User: The target is the co-chaperonin GroES: MSFKPLHDRIAIKPIENEEKTKGGIIIPDTAKEKPMQGEIVAVGNGVLNKNGEIYPLELKVGDKVLYGKWAGTEIEIKGEKLIVMKESDVFGIIN
The starting binder is a nanobody, numbered sequentially along its chain: DVQLVESGGGLVQPGGSLRLSCAASESIVKKYPIAWYRQGPGEQRELVAVIFPEGSTWYADSVKGRFTISRDNAKNMVYLLMSNLRPEDTAVYYCNRGRRLPWGQGTQVTVSS

The two are predicted to dock like this:
């Protein structure tokens, strides 16, 4: 199913992170911002400037990206969990 | 608002070393991730390294093992120590709070024999 973020939003499918809790105890990640990787699965059309021109997003579907764990909002589309965030919340493309 | 100013660039021979500095106008380096980016001639700006508030780091594969990001919270500084420099490291280097602030002027690094 397609999902189309609006404006400067993107949708990311998280890539499983290798980092694990140490000692077997589940430590809440809410207090720690850490690097996360994901793949862009949808992008918005861009942002309209004062001149009426659409400035499209730099990120494209298929890009692998680095972002912070708490940068976006988790959603579920047809059983698939995605994270929606602004393009500016992404640190960059990591391929 | 908050400004980050890059410095420390220059001309260096292949195999050389250079330390870039990122000076913050406010006490942000201990609160937010700070990242270095670079943009070579005719290229898109690419992510180089990130340091997170808890001290964890991330490096692009192209610089892993050669570059070290660090910080001095008391001075509001983030550094990028570049070692074993190669011609492909030639670029304008920028620091930012992720991609959330306006880009500064950057600092030019040129690696040439």
């Amino acid at each position: 199913m397609s999902f189309k973020p609006l404006h400067d939003r993107i949708a990311i499918k998280p890539i499983e992170n290798e980092e694990k809790t140490k000692g077997g105890i589940i430590i809440p990640d809410t207090a720690k911002e850490k690097p996360m990787q994901g793949e862009i699965v949808a992008v918005g059309n861009g942002v309209l400037n004062k001149n009426g021109e659409i400035y499209p997003l730099e990120l494209k579907v298929g890009d692998k990206v680095l972002y912070g764990k708490w940068a976006g909002t988790e959603i579920e589309i047809k059983g698939e969990k995605l994270i929606v965030m602004k393009e500016s919340d992404v640190f960059g493309i990591i391929n | 608002d908050v400004q980050l100013v890059e410095s420390g660039g220059g001309l260096v021979q292949p195999g050389g070393s250079l330390r870039l500095s990122c000076a913050a106008s406010e006490s942000i380096v201990k609160k937010y991730p700070i990242a270095w980016y670079r943009q070579g001639p005719g290229e898109q700006r690419e992510l180089v390294a990130v340091i997170f508030p808890e001290g964890s780091t991330w490096y692009a594969d192209s610089v892993k093992g050669r570059f070290t990001i660090s910080r001095d919270n008391a001075k509001n500084m983030v550094y990028l120590l570049m070692s074993n420099l190669r011609p492909e490291d030639t670029a304008v280097y920028y620091c930012n709070r992720g991609r959330r602030l306006p880009w500064g002027q950057g600092t030019q690094v040129t690696v040439s024999s």
How does it sit on the target?

Expert: It has no reliable predicted placement. All structures and binding effects here are computed, and none is an experimental finding. Each mutant is compared with the best design so far, called the reference.

User: How is binding affected by V50Y and E54F in the binder's CDR2, with R100S in CDR3? None has known contacts yet.

Expert: Negatively, the prediction says. Adding aromatics and removing charges leaves the binder unplaced.

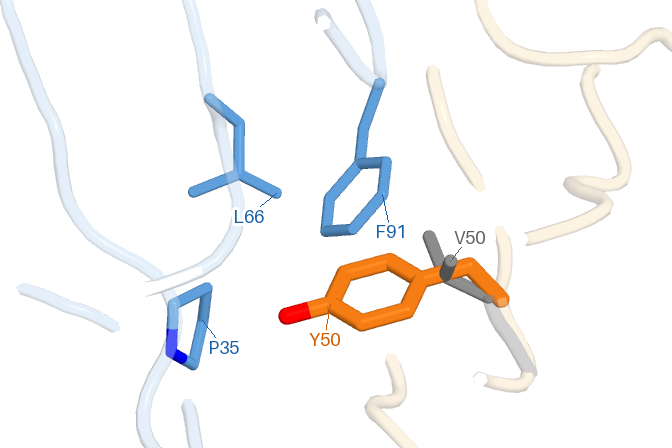
V50Y near target P35, L66 and F91, with old side chains gray, new ones orange and target residues blue. Dashes in these pictures mark polar contacts in a single prediction; the text goes by what most predictions agree on, which may be fewer bonds.

User: Are E54D, G98A and R99K, made together, harmful or helpful?

Expert: Harmful, by prediction. These conservative changes yield no dependable pose, so no contacts explain the drop.

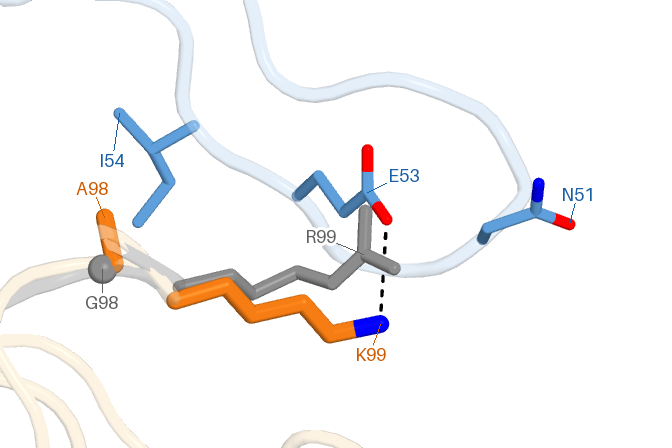
R99K and G98A near target N51, E53 and I54.

User: What's the effect of F52L, G98S and R99E?

Expert: Negative, as modelled. Reversing the charge at binder position 99 does not settle the pose in this combination.

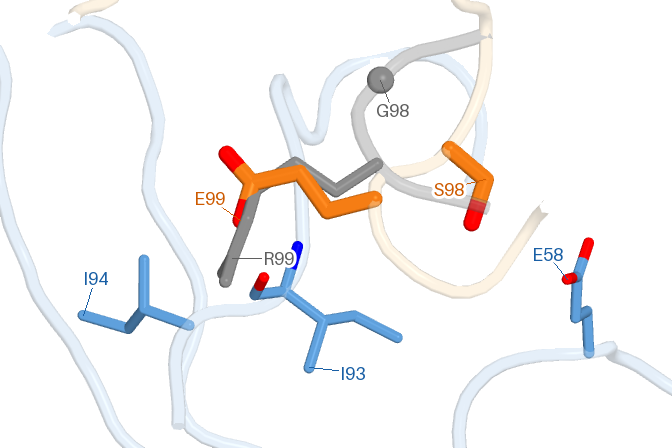
R99E and G98S near target E58, I93 and I94.

User: Would F52G with S56D, both in CDR2, be a step backward?

Expert: Yes, predicted binding worsens. Trading away a ring and adding an acid leaves the placement uncertain.

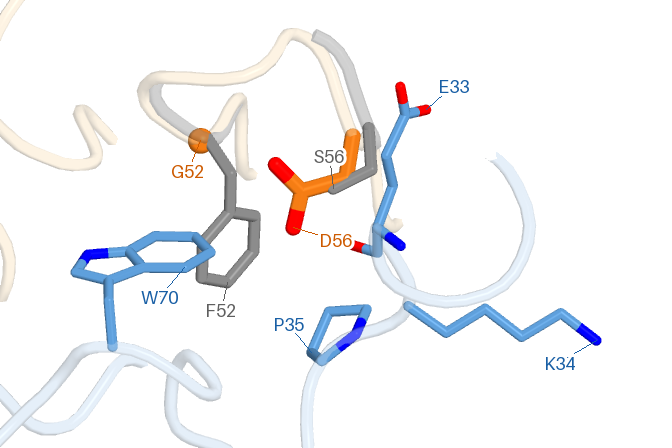
F52G and S56D near target E33, K34, P35 and W70.

User: Do T57I and R99L compromise recognition of the target?

Expert: Yes, predicted recognition suffers. Both add hydrophobic surface, but no convincing interface forms.

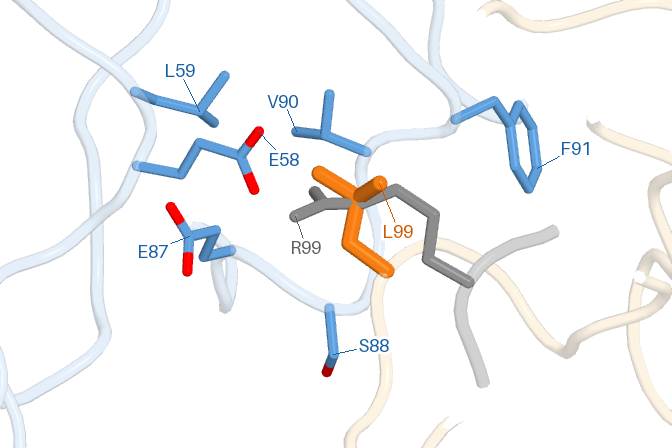
R99L near target L59, V90 and F91.

User: Does the binder bind better with W58L, G98Y and R99F?

Expert: No, it is predicted to bind worse. Two new CDR3 aromatics, with a smaller residue at 58, still leave it unplaced.

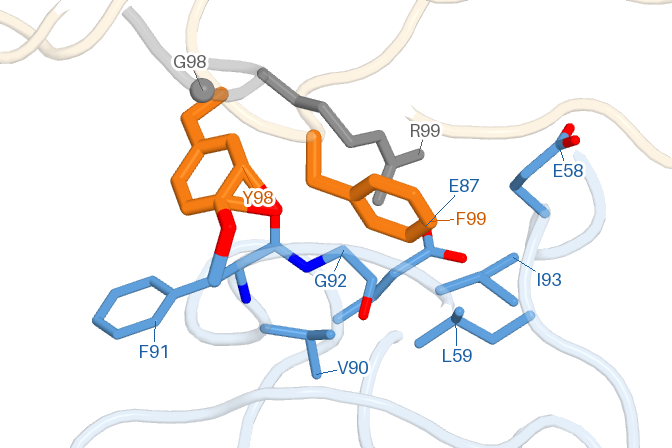
R99F and G98Y near target L59, V90, F91 and I93.

User: How is binding affected by F52M with R99L?

Expert: Positively, in the prediction, and a credible pose appears. Binder M52 rests against target P35 and F91. Binder L99 nestles against target L59, V90, F91 and G92, making backbone-to-backbone hydrogen bonds with S88 and V90. Leucine plausibly suits this nonpolar patch better than charged arginine, though it was not enough alongside T57I. This mutant becomes the reference.

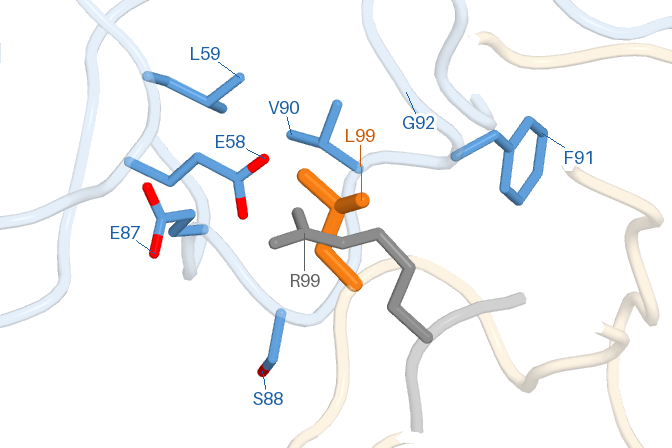
R99L near target L59, S88, V90, F91 and G92.

User: Next are V50Y, M52Y and E54N. V50 touches target L66 and F91, M52 touches P35 and F91, and E54 lies against the like-charged target E33. Harmful or helpful?

Expert: Very harmful, by prediction, and the pose is lost. Two tyrosines may crowd the area around target F91, outweighing any relief from charge repulsion.

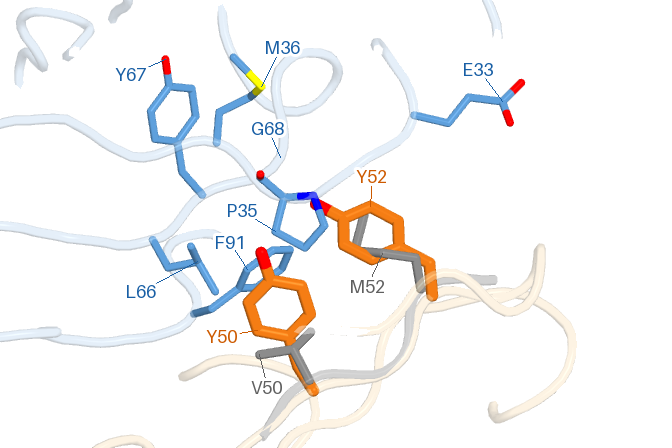
M52Y and V50Y near target P35, L66 and F91, overlaid on the earlier pose.

User: What's the effect of M52V, S56E and L99Y? M52 and L99 flank target F91, and S56 touches target K34.

Expert: Strongly negative, as modelled, with no trustworthy pose. Valine may fall short and tyrosine may overfill the leucine's space, but their effects cannot be separated.

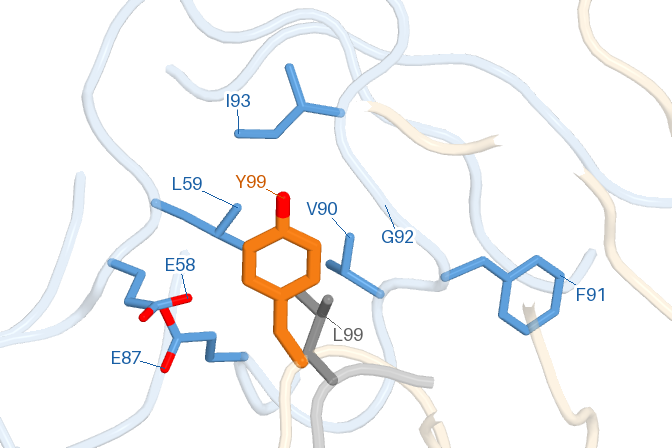
L99Y near target L59, V90, F91 and G92.

User: Would S56D with L101R be a step backward? S56 meets target K34, while L101 has no consistent contact.

Expert: No, a predicted step forward. D56 stays against target K34, R101 reaches target Y55, and the binder's framework R45 gains a salt bridge to target E58. An acid near lysine and an arginine near an acidic stretch could both help. The pair joins the reference.

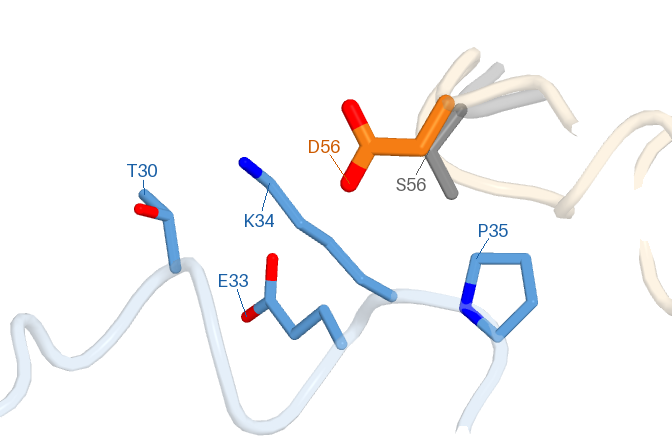
S56D near target E33, K34 and P35.

User: Do V50G and W58I compromise recognition? V50 contacts target L66 and F91, and W58 covers target P35, L66 and I94.

Expert: Yes, severely in the prediction, leaving no stable placement. Shrinking both side chains probably strips too much cover from the hydrophobic patch around target L66.

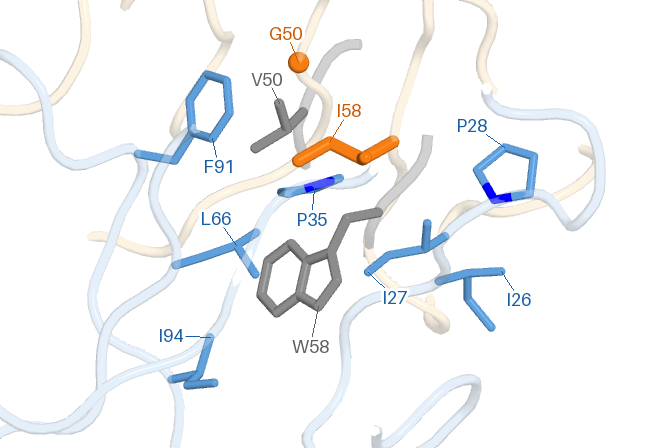
W58I and V50G near target P35, L66, F91 and I94.

User: Is binding better with L99I and R101K? L99 sits among target L59, V90, F91 and G92, and R101 on target Y55.

Expert: No, it is predicted to be far worse, with no reliable pose. Isoleucine branches next to the backbone and could disturb its hydrogen bonds, while lysine lacks arginine's flat charged tip. Either could be responsible.

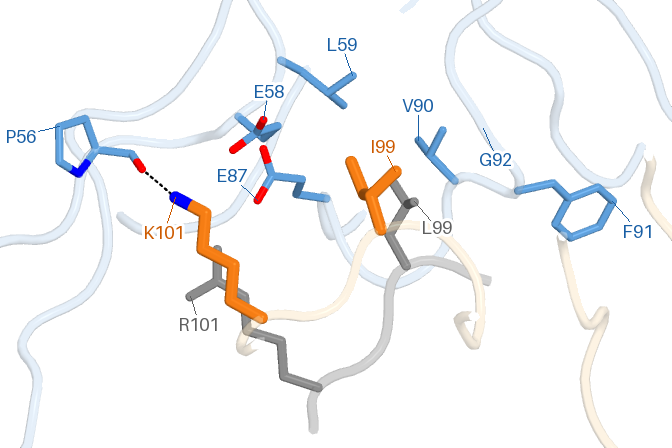
L99I and R101K near target P56, L59, V90 and F91.

User: How is binding affected by M52Y with R101M? M52 touches target P35 and F91, and R101 touches target Y55.

Expert: Very negatively, as computed, and the pose dissolves. Tyrosine's hydroxyl may fit poorly at 52, or the charge at 101 may be missed.

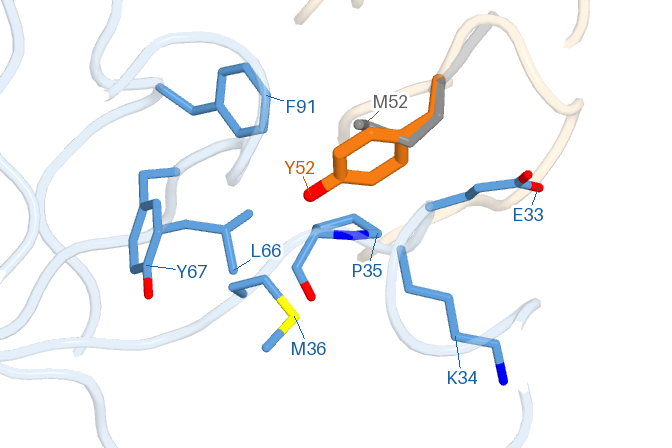
M52Y near target E33, P35 and F91, overlaid on the earlier pose.

User: Are M52F, T57I and G98R harmful or helpful? M52 meets target P35 and F91, T57 has no lasting contact, and G98 grazes target S88, V90 and F91.

Expert: Helpful, by prediction, so all three enter the reference. The restored F52 touches target E33 as well as P35 and F91, while I57 makes no lasting contact. R98 hydrogen-bonds to the target's S88 backbone and lies along D89, V90 and F91. Framework Q44 gains hydrogen bonds to target D63 and the E58 backbone, plus contact with I93. Binder V50 loosens from target L66 and F91, and binder W58 leaves P35. Arginine plausibly fills space that glycine left empty, though its share is not isolated.

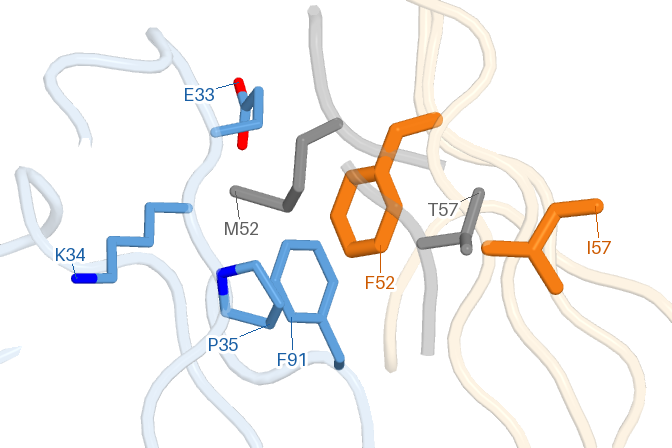
M52F and T57I near target E33, K34, P35 and F91.

User: What's the effect of V50E with R100T? V50 now only brushes target L66, and R100 brushes target S88.

Expert: Sharply negative, as modelled, and the placement is lost. Such light contacts explain little, but putting a charge beside target L66 could be costly.

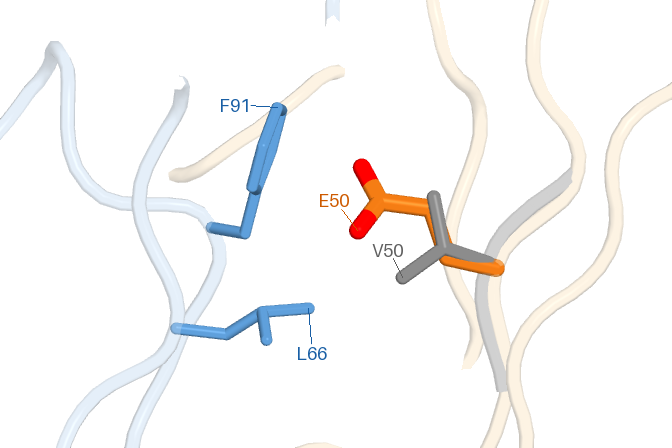
V50E near target L66 and F91, overlaid on the earlier pose.

User: Would V50P with E54D be a step backward? V50 grazes target L66, and E54 grazes target K32 and E33.

Expert: Yes, predicted binding worsens. P50 still grazes L66, and D54 forms a salt bridge with target K32. However, binder Q44 loses its bond to the target's E58 backbone, and binder F52 leaves target E33. Proline may strain the strand, offsetting the new charge pair.

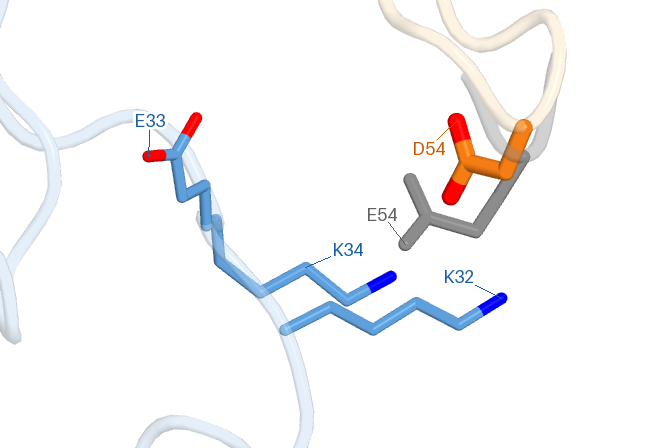
E54D near target K32, E33 and K34.

User: Do W58T, L99E and R101G compromise recognition? W58 covers target L66 and I94, and L99 fills the patch by target V90. R101 now bonds to the target's P56 backbone and forms a salt bridge with E87.

Expert: Yes, heavily in the prediction, with no credible pose left. The changes probably remove both packing and polar anchors, while placing an acid near target E87.

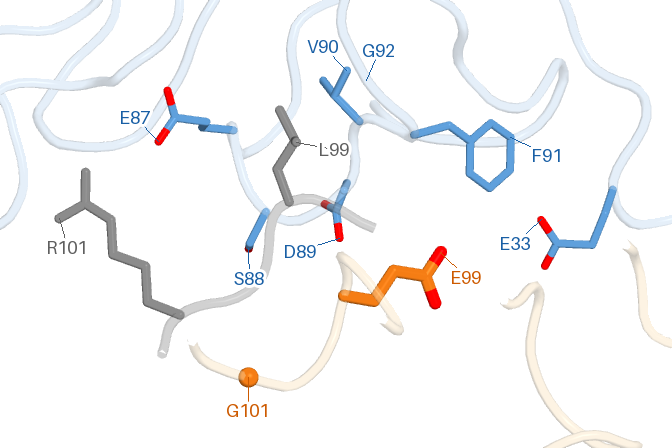
L99E and R101G near target E87, V90 and F91, overlaid on the earlier pose.

User: Is binding better with P33V, W58F and R100N? P33, in CDR1, touches target E33 and F91, W58 covers target L66 and I94, and R100 brushes target S88.

Expert: No, it is predicted to be much worse. V33 keeps F91 but loses E33, while F58 and N100 retain their predecessors' partners. The contacts hardly explain so large a drop, although the loss of proline's rigidity or tryptophan's breadth might contribute.

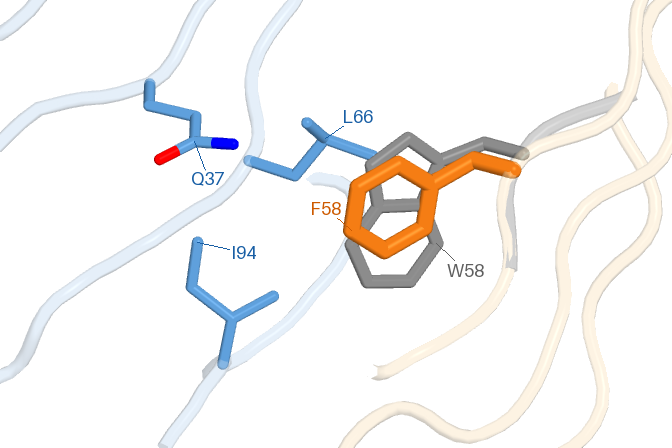
W58F near target Q37, L66 and I94.

User: How is binding affected by E54G with R98G? E54 skims target K32 and E33, while R98 bonds to the target's S88 backbone and lies along D89, V90 and F91.

Expert: Very negatively, as computed, and the pose shifts. G54 grazes only K32, and G98 just skims S88, V90 and F91. Binder V50, F52 and D56 pick up target L66, K34 and P35 respectively, but binder Q44 loses its hold on target E58, D63 and I93. Those Q44 contacts arrived with R98 and leave with it, suggesting that the arginine helps set the binder's orientation, though it never changes alone.

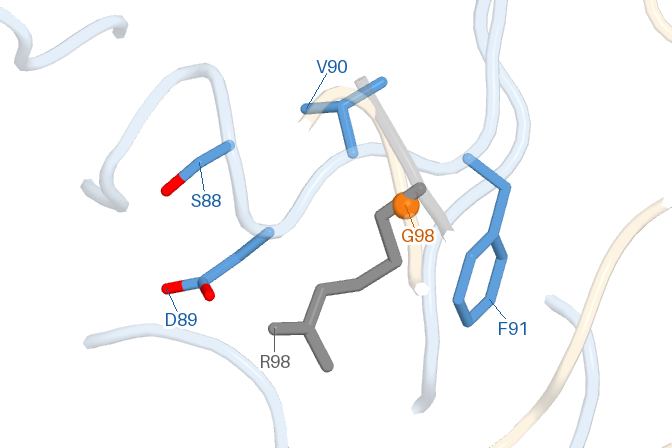
R98G near target S88, D89, V90 and F91.

User: Which design is best overall?

Expert: The reference carrying S56D, T57I, G98R, R99L and L101R, with position 52 back to phenylalanine. It is predicted to bind far better than the start, with moderate confidence in the interface.
Its sequence is: DVQLVESGGGLVQPGGSLRLSCAASESIVKKYPIAWYRQGPGEQRELVAVIFPEGDIWYADSVKGRFTISRDNAKNMVYLLMSNLRPEDTAVYYCNRRLRRPWGQGTQVTVSS

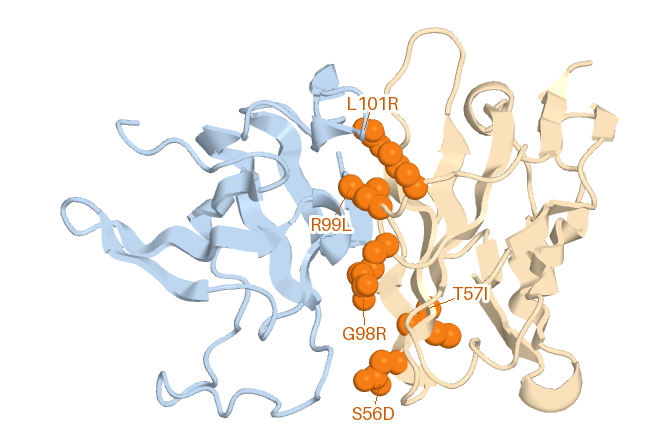
The final complex, with the target pale blue, the binder pale orange and side chains that differ from the start as orange spheres.

User: What does this target want from a binder?

Expert: The predictions favor hydrophobic cover around target F91, L66 and I94, bordered by polar anchors. In CDR3, that means leucine at 99, packing and pairing its backbone with target V90, and arginines at 98 and 101 reaching the target's S88 backbone and E87. Elsewhere they favor proline at 33, phenylalanine or methionine at 52, and tryptophan at 58.

The binder's framework matters too. Y37 and L47 pack against target F91 and form hydrogen bonds with the target's backbone, while Q44, R45 and E46 engage target D63, E58 and N95 respectively.

The predictions disfavor mutants that replace V50 or L99, shrink W58, put tyrosine at 52, or remove the arginine at 98 or 101, even for a similar residue. Because every mutant combines mutations, these preferences are inferences about individual positions.